# An antibody Fv against a Peniophora DRBM domain-containing protein

Target, a DRBM domain-containing protein from an unclassified Peniophora (possibly a single domain of it): MSSQDPVNLLNDILNKRKSSHLLSWEFQQEGPGHDPVHIAIAKVSGVAVGQGTSKTRKDAKQIAATEAIRVLQASS

Starting Fv: VH: EVQLVESGAEVKKPGSSVKVSCKASGGTLRNYAISWVRQAPGQGLEWMGGIIFMYGTANYAQKFQGRVTITADRSTSTVYMELSGLRSEDTAVYYCARLTWIPDNNEQGLWGRGTLVTVSS VL: QSVLTQPPSASGTPGQRVTISCSGSSSNVWLLFAYWYQQLPGTAPKLLIYRNNKRPSGVPDRFSGSKSGTSASLAISGLRSEDEADYYCATSDSPSRSVVFGGGTKLTVL

The predicted pose of the binder on its target:
Amino acid sequence: MSSQDPVNLLNDILNKRKSSHLLSWEFQQEGPGHDPVHIAIAKVSGVAVGQGTSKTRKDAKQIAATEAIRVLQASS
Amino acid sequence: EVQLVESGAEVKKPGSSVKVSCKASGGTLRNYAISWVRQAPGQGLEWMGGIIFMYGTANYAQKFQGRVTITADRSTSTVYMELSGLRSEDTAVYYCARLTWIPDNNEQGLWGRGTLVTVSS
Amino acid sequence: QSVLTQPPSASGTPGQRVTISCSGSSSNVWLLFAYWYQQLPGTAPKLLIYRNNKRPSGVPDRFSGSKSGTSASLAISGLRSEDEADYYCATSDSPSRSVVFGGGTKLTVL
């Protein structure tokens, strides 16, 4: 059984809704260059639905995807 | 220009409920979260909750959990806030604003003019 | 739950530079994106600064924002009598799915 990557799960949810083309990502970096903080924001139809902050862009993206799933699944 | 138009002032008795509306004029709510923020006389701003208009996903401040309900009507481009179990300390101006708990690069700061709700016996 | 602390008041004379601080009150508060609002007497709040240091169109450049660690600062240079207002910082707290306002600072222009 493979682990469920939140980014893959988000894409799967959107694919089932025929909405994967509406997903976009915003990335930013804050803090000193030797110890940056990475910020990822998931947007669906231009609406921010998830934000993640972490030491790495990959982890920030996974956190943002997890929040986006919560927002999308709450709407049914 | 885009405006957030709130419903008119209300006078309510303790124990009742109030429902305030917020409608976009000259624009859309589709791509926005709408928050409700109140301000009691002489006091600061207090976030009550908000809703992601397109998805209907609402979050509430812990203080108001169980008393506040925020809903969206896509057909009329309107957001509603209902506060139940009113007390005198709920007397305040209630603002709607394009304001989100999920920050992004979009400028956010459009506010309605506010709706005074007075709770008196 | 996050708490943002502002001084309850500040003052200055015309032409001076004034700063208003906004800080998290606990180690769990992460002030990632600070927002600043001006509220003139009897009016709705107006956005001055978003995303720590960005100005919306129509806001004069004598208003500036900055952030360091868990603290944010609003600076008003060339202070004018019309700047007399209440100023609120705010942040979006995604983990708690909430927005938090500071307690506000009443700015008096002498």

The site spans a stretch of target strand from Val47 to Gln51, neighboring strands bearing Glu26, Gln28, Glu30, Ile39, Ile41 and Val44, and a helix bearing Glu67, Arg70, Val71, Leu72 and Ala74. Binder residues are marked HC (heavy chain) or LC (light chain), and unmarked residues belong to the target. Numbering runs sequentially along each chain. All structures and binding effects here are computed rather than measured, and may be mistaken.

## CDR-H2 and the surrounding loops

The first candidate is HC Ile52→Leu + HC Tyr55→Trp. The isoleucine rests on Val71, and the tyrosine on Val49, Val71 and Leu72. Affinity is estimated to be close to that of the starting design, which stays in place. HC Leu52 still meets Val71, while HC Trp55 trades Val71 for Val44. This hydrophobic patch seems able to accommodate a larger ring without rewarding it.

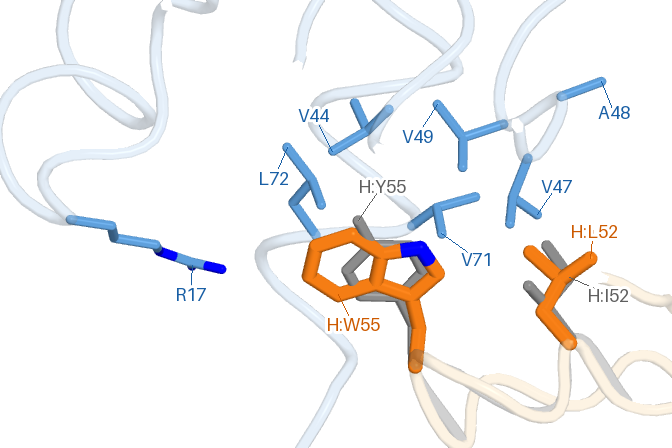
HC Tyr55→Trp and HC Ile52→Leu near Val44, Val49, Val71 and Leu72, with old side chains gray, new ones orange and target residues blue. The close-ups each come from a single predicted structure, whose polar contacts are dashed; the description keeps to bonds found in a majority of the models.

In HC Ile102→Tyr + LC Arg97→Glu, the isoleucine being replaced lies along Ala48, Val49 and Gly50, and the arginine forms a salt bridge with Glu67 while sitting close to Arg70. Predicted binding is worse than that of the starting design. HC Tyr102 touches Ala48 and Gln51 but leaves Val49 and Gly50. LC Glu97 hydrogen-bonds to the Gln51 backbone, yet puts a negative charge beside Glu67. Charge repulsion or a poorer fit on the strand could be responsible.

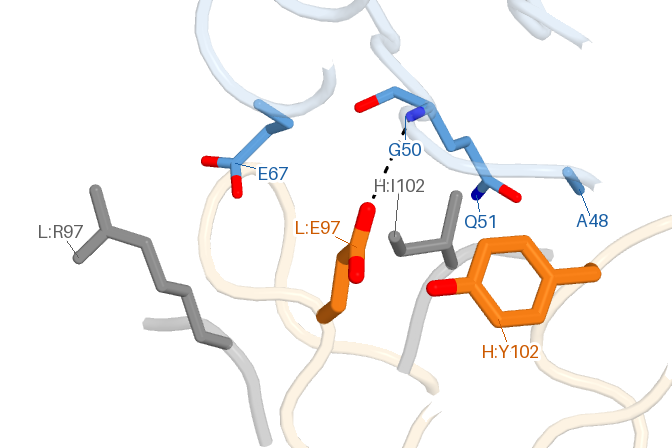
HC Ile102→Tyr and LC Arg97→Glu with Ala48, Gly50, Gln51 and Glu67, the old binder overlaid on the new pose.

HC Pro103→Leu + LC Leu32→Tyr replaces a proline that touches Gln51 and a leucine with no stable target contact. The predicted effect on binding is a probable wash, and neither mutation is kept. The pose shifts: HC Leu103 finds no lasting partner, and LC Tyr32 reaches Val37 and Thr53. That gain may offset the contacts HC Ile102 loses with Val49 and Gly50.

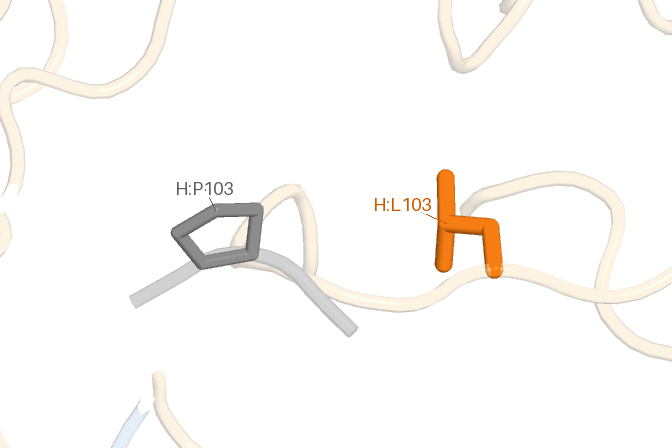
HC Pro103→Leu, with the old binder overlaid on the new pose and no target residue near enough to draw.

HC Tyr55→Trp + LC Ser94→Asp changes the ring on Val49, Val71 and Leu72 together with a serine that hydrogen-bonds to Gln51. The binder is expected to hold the target more loosely than the starting design does. No reliable pose emerges. Since tryptophan was tolerated earlier, albeit beside HC Leu52, suspicion falls on the aspartate, which adds negative charge to a loop facing Glu67.

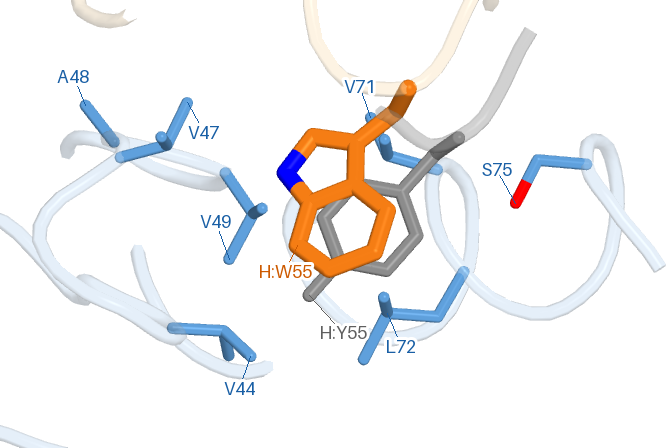
HC Tyr55→Trp among Val44, Val49, Val71 and Leu72.

LC Phe33→Met + LC Arg97→Val alters a ring resting on Ile39 and the arginine paired with Glu67. The binder is predicted to bind as before, so the starting design stands. LC Met33 keeps Ile39 and adds Glu30, LC Val97 makes no steady contact, and HC Trp101 settles onto Ala48, Val49 and Gly50. The salt bridge appears dispensable here, perhaps because the new packing compensates or because repulsion from Arg70 goes with it.

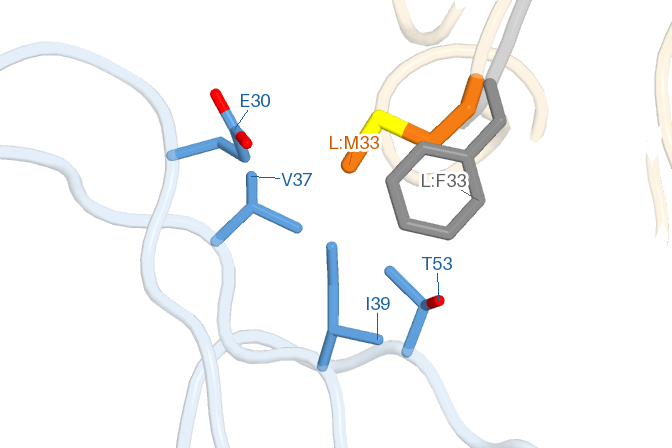
LC Phe33→Met beside Glu30, Val37, Ile39 and Thr53, the old binder overlaid on the new pose.

In HC Asn31→Asp + HC Ile52→Thr, the original asparagine only grazes Ser45 and Val47, while the isoleucine lies against Val71. This interface is computed to bind far worse than the starting one. The pose is too uncertain to read contacts from. A smaller, polar threonine would plausibly cover Val71 less well than isoleucine or leucine, though the new charge may also contribute.

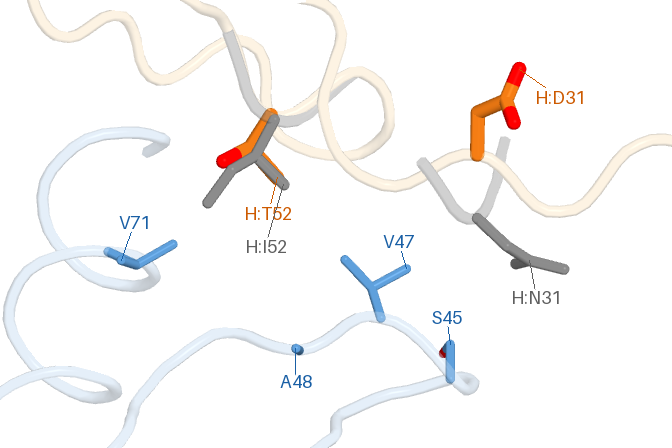
HC Ile52→Thr and HC Asn31→Asp with Ser45, Val47, Ala48 and Val71, the variant overlaid on the earlier pose.

HC Tyr55→Phe + LC Ser94→His again changes the ring on the hydrophobic patch and the serine bonded to Gln51. Affinity is estimated to be higher than that of the starting design, and this becomes the best design so far. HC Phe55 touches Val44 as well as Val49, Val71 and Leu72. LC His94 lies against Gln51 and hydrogen-bonds to both its backbone and Glu67. A ring without a hydroxyl likely suits the nonpolar patch, and histidine can span strand and helix, but their shares cannot be separated.

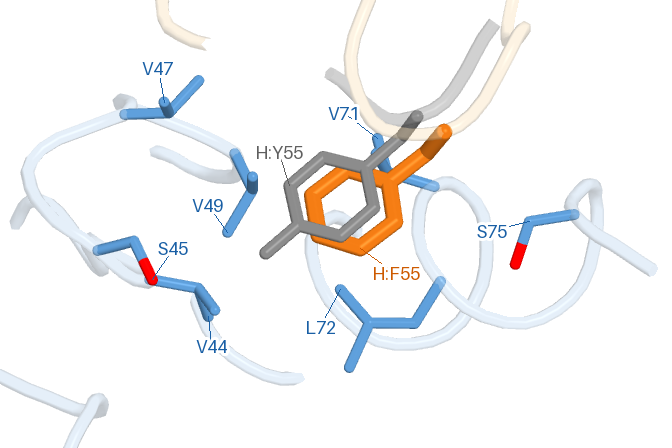
HC Tyr55→Phe among Val44, Val49, Val71 and Leu72.

## The helix face and the acidic strand

HC Thr57→His + LC Arg51→Asp replaces a threonine that touches Val71 and Ala74 and hydrogen-bonds to the Val71 backbone, plus an arginine bonded to Glu26 and Gln28. Modelled binding is worse than that of the best design so far. The binder adopts a different pose, with HC His57 on Val71 and hydrogen-bonded to Ser75. LC Asp51 pairs with Lys43 but sits near Glu26, so exchanging attraction for repulsion there is a likely cost.

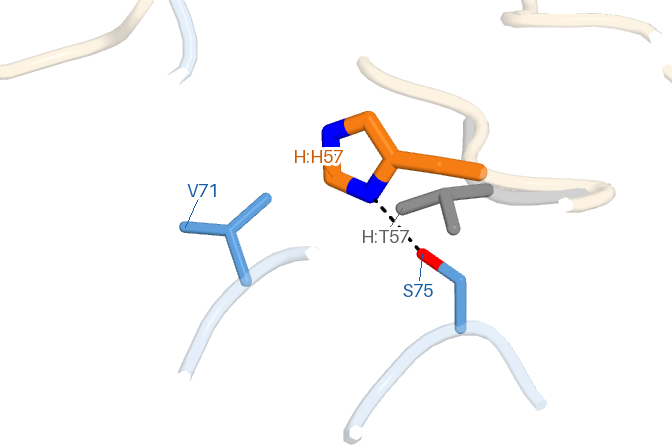
HC Thr57→His beside Val71 and Ser75, the old binder overlaid on the new pose.

HC Phe55→Arg + LC Phe33→His exchanges the ring on Val44, Val49, Val71 and Leu72 and the ring on Gln28 and Ile39. The prediction is a probable, and large, impairment of binding. No dependable pose is found. Both mutations bring polar groups to hydrophobic surfaces, and a charge among the valines would be especially hard to bury.

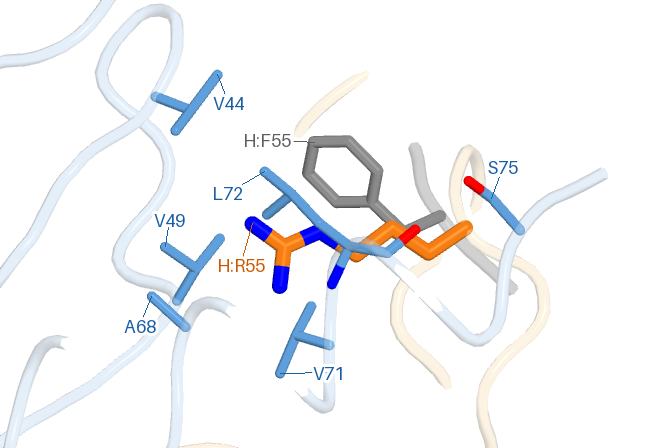
HC Phe55→Arg with Val44, Val49, Val71 and Leu72, the variant overlaid on the earlier pose.

Next is HC Asn31→Ser + HC Trp101→Phe. In the best design so far, the asparagine touches Val47 and the tryptophan hydrogen-bonds to Glu67. The binder is predicted to hold the target more loosely. HC Ser31 only brushes Val47, and HC Phe101, lacking the indole NH, has no steady contact. The hydrogen bond from HC Asn59 to Arg70 also disappears, so weaker anchoring on the helix may explain the drop.

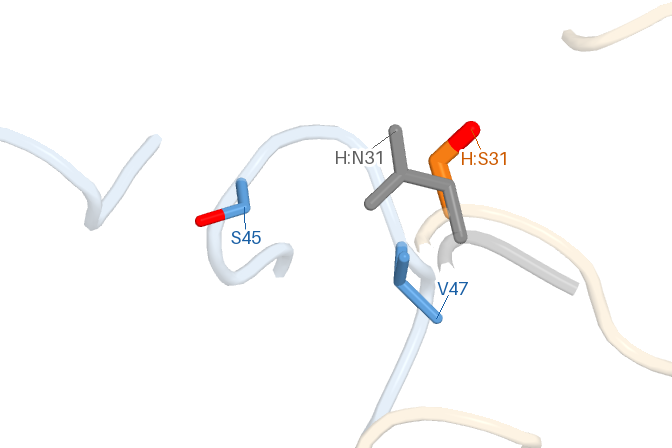
HC Asn31→Ser near Ser45 and Val47.

LC Arg51→Lys + LC His94→Asn changes the arginine bonded to Glu26 and Gln28 and the histidine linking Gln51 with Glu67. The binder is expected to bind less readily than the best design so far. LC Lys51 keeps the Glu26 salt bridge but not the bond to Gln28, and LC Asn94 touches Gln51 without the histidine's hydrogen bonds. The salt bridge between LC Lys67 and Glu30 is lost too. Similar charge or polarity apparently cannot stand in for the original hydrogen-bonding geometry.

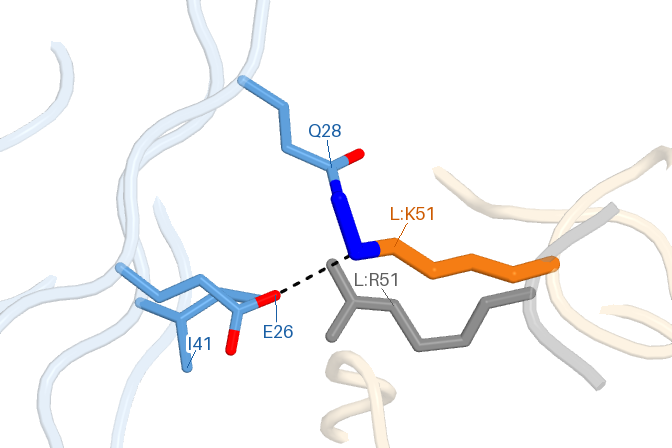
LC Arg51→Lys beside Glu26, Gln28 and Ile41.

## The central strand and its flanks

In HC Asn31→Arg + HC Ile102→Leu, the asparagine starts on Val47 and the isoleucine on Ala48, Val49, Gly50 and Glu67. The interface is computed to bind better, making this the best design so far. HC Arg31 still touches Val47. HC Leu102 keeps the strand contacts and trades Glu67 for Gln51, while LC Phe33 gains Ile41. Leucine branches farther from the backbone and may lie better along the strand, although the arginine could share the credit.

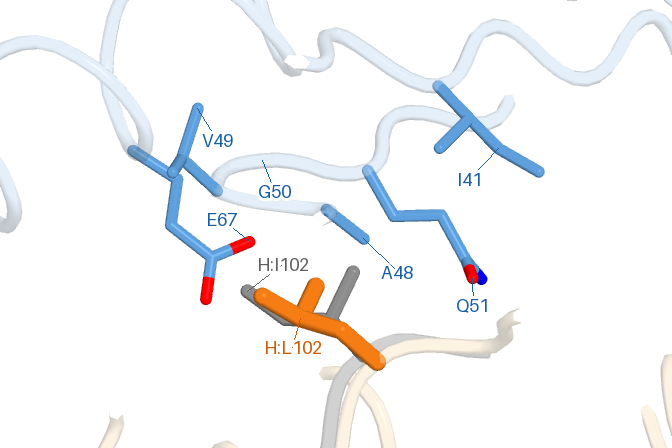
HC Ile102→Leu with Ile41, Ala48, Val49, Gly50, Gln51 and Glu67.

HC Arg31→Tyr + HC Phe55→Leu replaces the arginine on Val47 and the ring on the hydrophobic patch. Affinity is estimated to be far lower than that of the best design so far. The complex has no trustworthy pose. Leucine may be too small to cover a patch that accepts aromatic rings, but the bulky tyrosine cannot be ruled out as the cause.

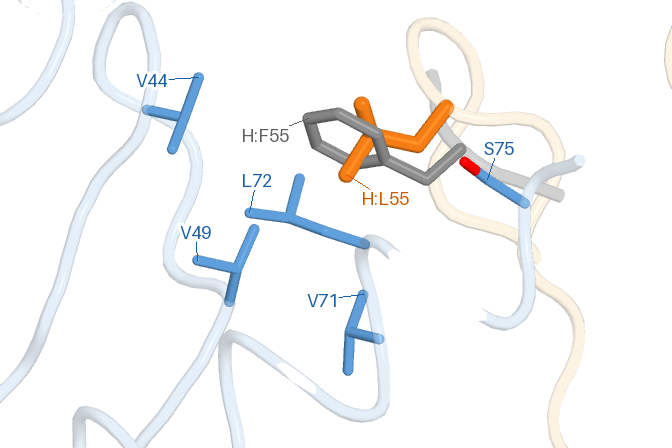
HC Phe55→Leu among Val44, Val49, Val71 and Leu72.

HC Pro103→Asn + LC Arg97→Ser removes the proline on Ile41 and Gln51 and the arginine paired with Glu67. Predicted binding is far worse than that of the best design so far. In a different pose, HC Asn103 has no stable contact and LC Ser97 hydrogen-bonds to the Ala48 backbone. Each position tolerated a hydrophobic replacement in earlier pairings, so the trouble may lie in the polar substitutes, or in losing loop rigidity and the salt bridge together.

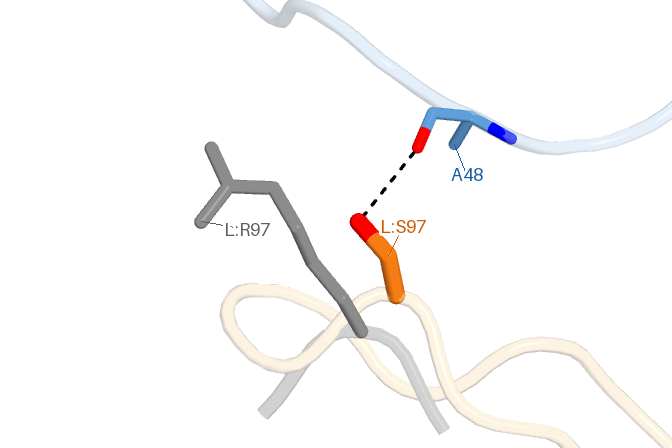
LC Arg97→Ser beside Ala48, the old binder overlaid on the new pose.

HC Leu102→Val + LC Phe33→His changes the leucine running from Ala48 to Gln51 and the ring on Gln28, Ile39 and Ile41. A large impairment of binding is the predicted result. The shorter HC Val102 no longer reaches Gln51, and LC His33 hydrogen-bonds to Gln28 but leaves both isoleucines. HC Pro103 also loses Ile41. Reduced hydrophobic cover on the strands is a plausible reason, consistent with methionine being tolerated at LC position 33.

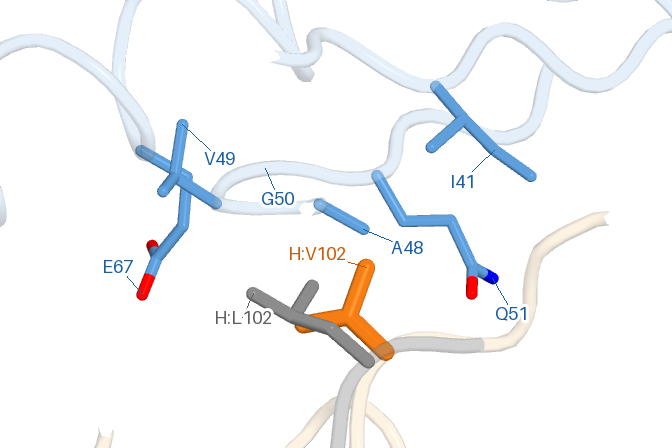
HC Leu102→Val with Ile41, Ala48, Val49, Gly50, Gln51 and Glu67.

## CDR-H2 at the end of the helix

HC Thr57→Tyr + HC Leu102→Ile replaces the threonine on Val71 and Ala74 and the leucine on the central strand. The binder is expected to hold the target about as tightly as the best design so far, which is retained. HC Tyr57 gives up the backbone hydrogen bond but adds packing on Arg70. HC Ile102 trades Gln51 for Glu67, and LC Phe33 loses Ile41. A gain on the helix may be cancelling a loss on the strand.

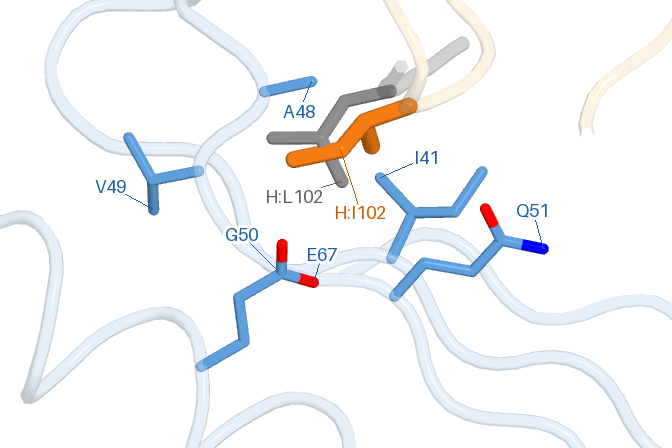
HC Leu102→Ile with Ile41, Ala48, Val49, Gly50, Gln51 and Glu67.

HC Arg31→Asn + HC Thr57→Tyr changes the arginine on Val47 and the same threonine on the helix. The binder is predicted to bind more readily than the best design so far, and both mutations are kept. HC Asn31 only skims Ser45 and Val47, while HC Tyr57 covers Arg70, Val71 and Ala74. Broader packing on the helix is the likelier source of the gain, and the arginine evidently is not required. HC Leu102 loses Gln51 and HC Trp101 its bond to Glu67, so neither contact looks essential.

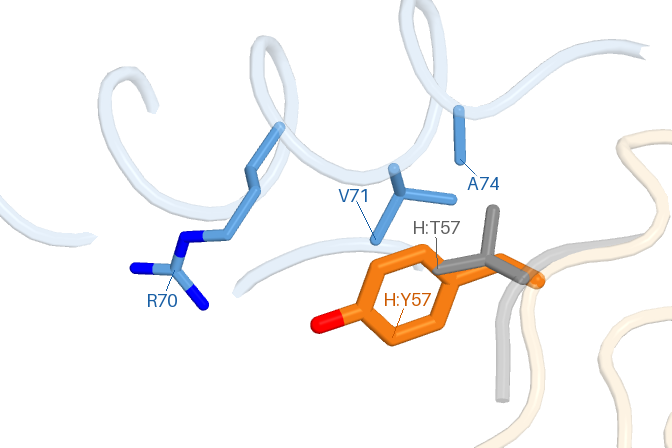
HC Thr57→Tyr against Arg70, Val71 and Ala74.

## The complete interface

The best design overall carries HC Tyr55→Phe + HC Thr57→Tyr + HC Ile102→Leu + LC Ser94→His. It has a confidently modelled interface and is predicted to bind far better than the start.

Final Fv: VH: EVQLVESGAEVKKPGSSVKVSCKASGGTLRNYAISWVRQAPGQGLEWMGGIIFMFGYANYAQKFQGRVTITADRSTSTVYMELSGLRSEDTAVYYCARLTWLPDNNEQGLWGRGTLVTVSS VL: QSVLTQPPSASGTPGQRVTISCSGSSSNVWLLFAYWYQQLPGTAPKLLIYRNNKRPSGVPDRFSGSKSGTSASLAISGLRSEDEADYYCATSDHPSRSVVFGGGTKLTVL

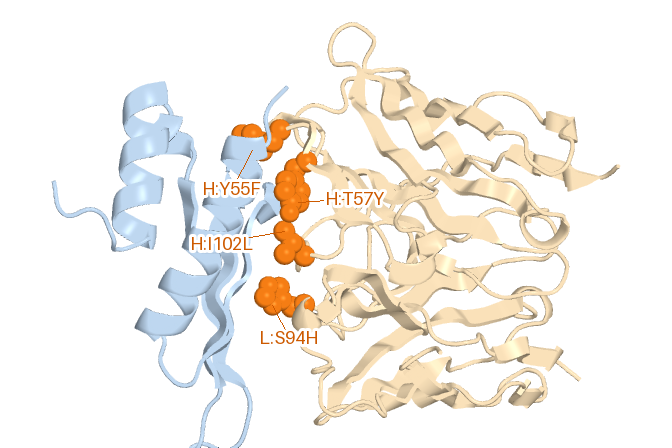
The whole final complex, with the target pale blue, the binder pale orange and side chains that differ from the start as orange spheres.

## What the target wants

The predictions favor hydrophobic cover at the center: phenylalanine at HC 55 over Val44, Val49, Val71 and Leu72, isoleucine or leucine at HC 52 on Val71, tyrosine at HC 57 along the helix, and leucine at HC 102 on Ala48 to Gly50. They also favor keeping HC Pro103 and a nonpolar side chain at LC 33.

Around that center, they favor hydrogen-bond donors and positive charges facing the target's glutamates: LC His94 between Gln51 and Glu67, LC Arg51 at Glu26, and LC Lys67 at Glu30. LC Arg97 pairs with Glu67 but is replaceable in at least one context.

They disfavor acidic residues at LC 51, 94 and 97, histidine at LC 33, and smaller or more polar replacements at HC 52, 55 and 102. Because every candidate changes two residues, these preferences for individual positions remain inferences.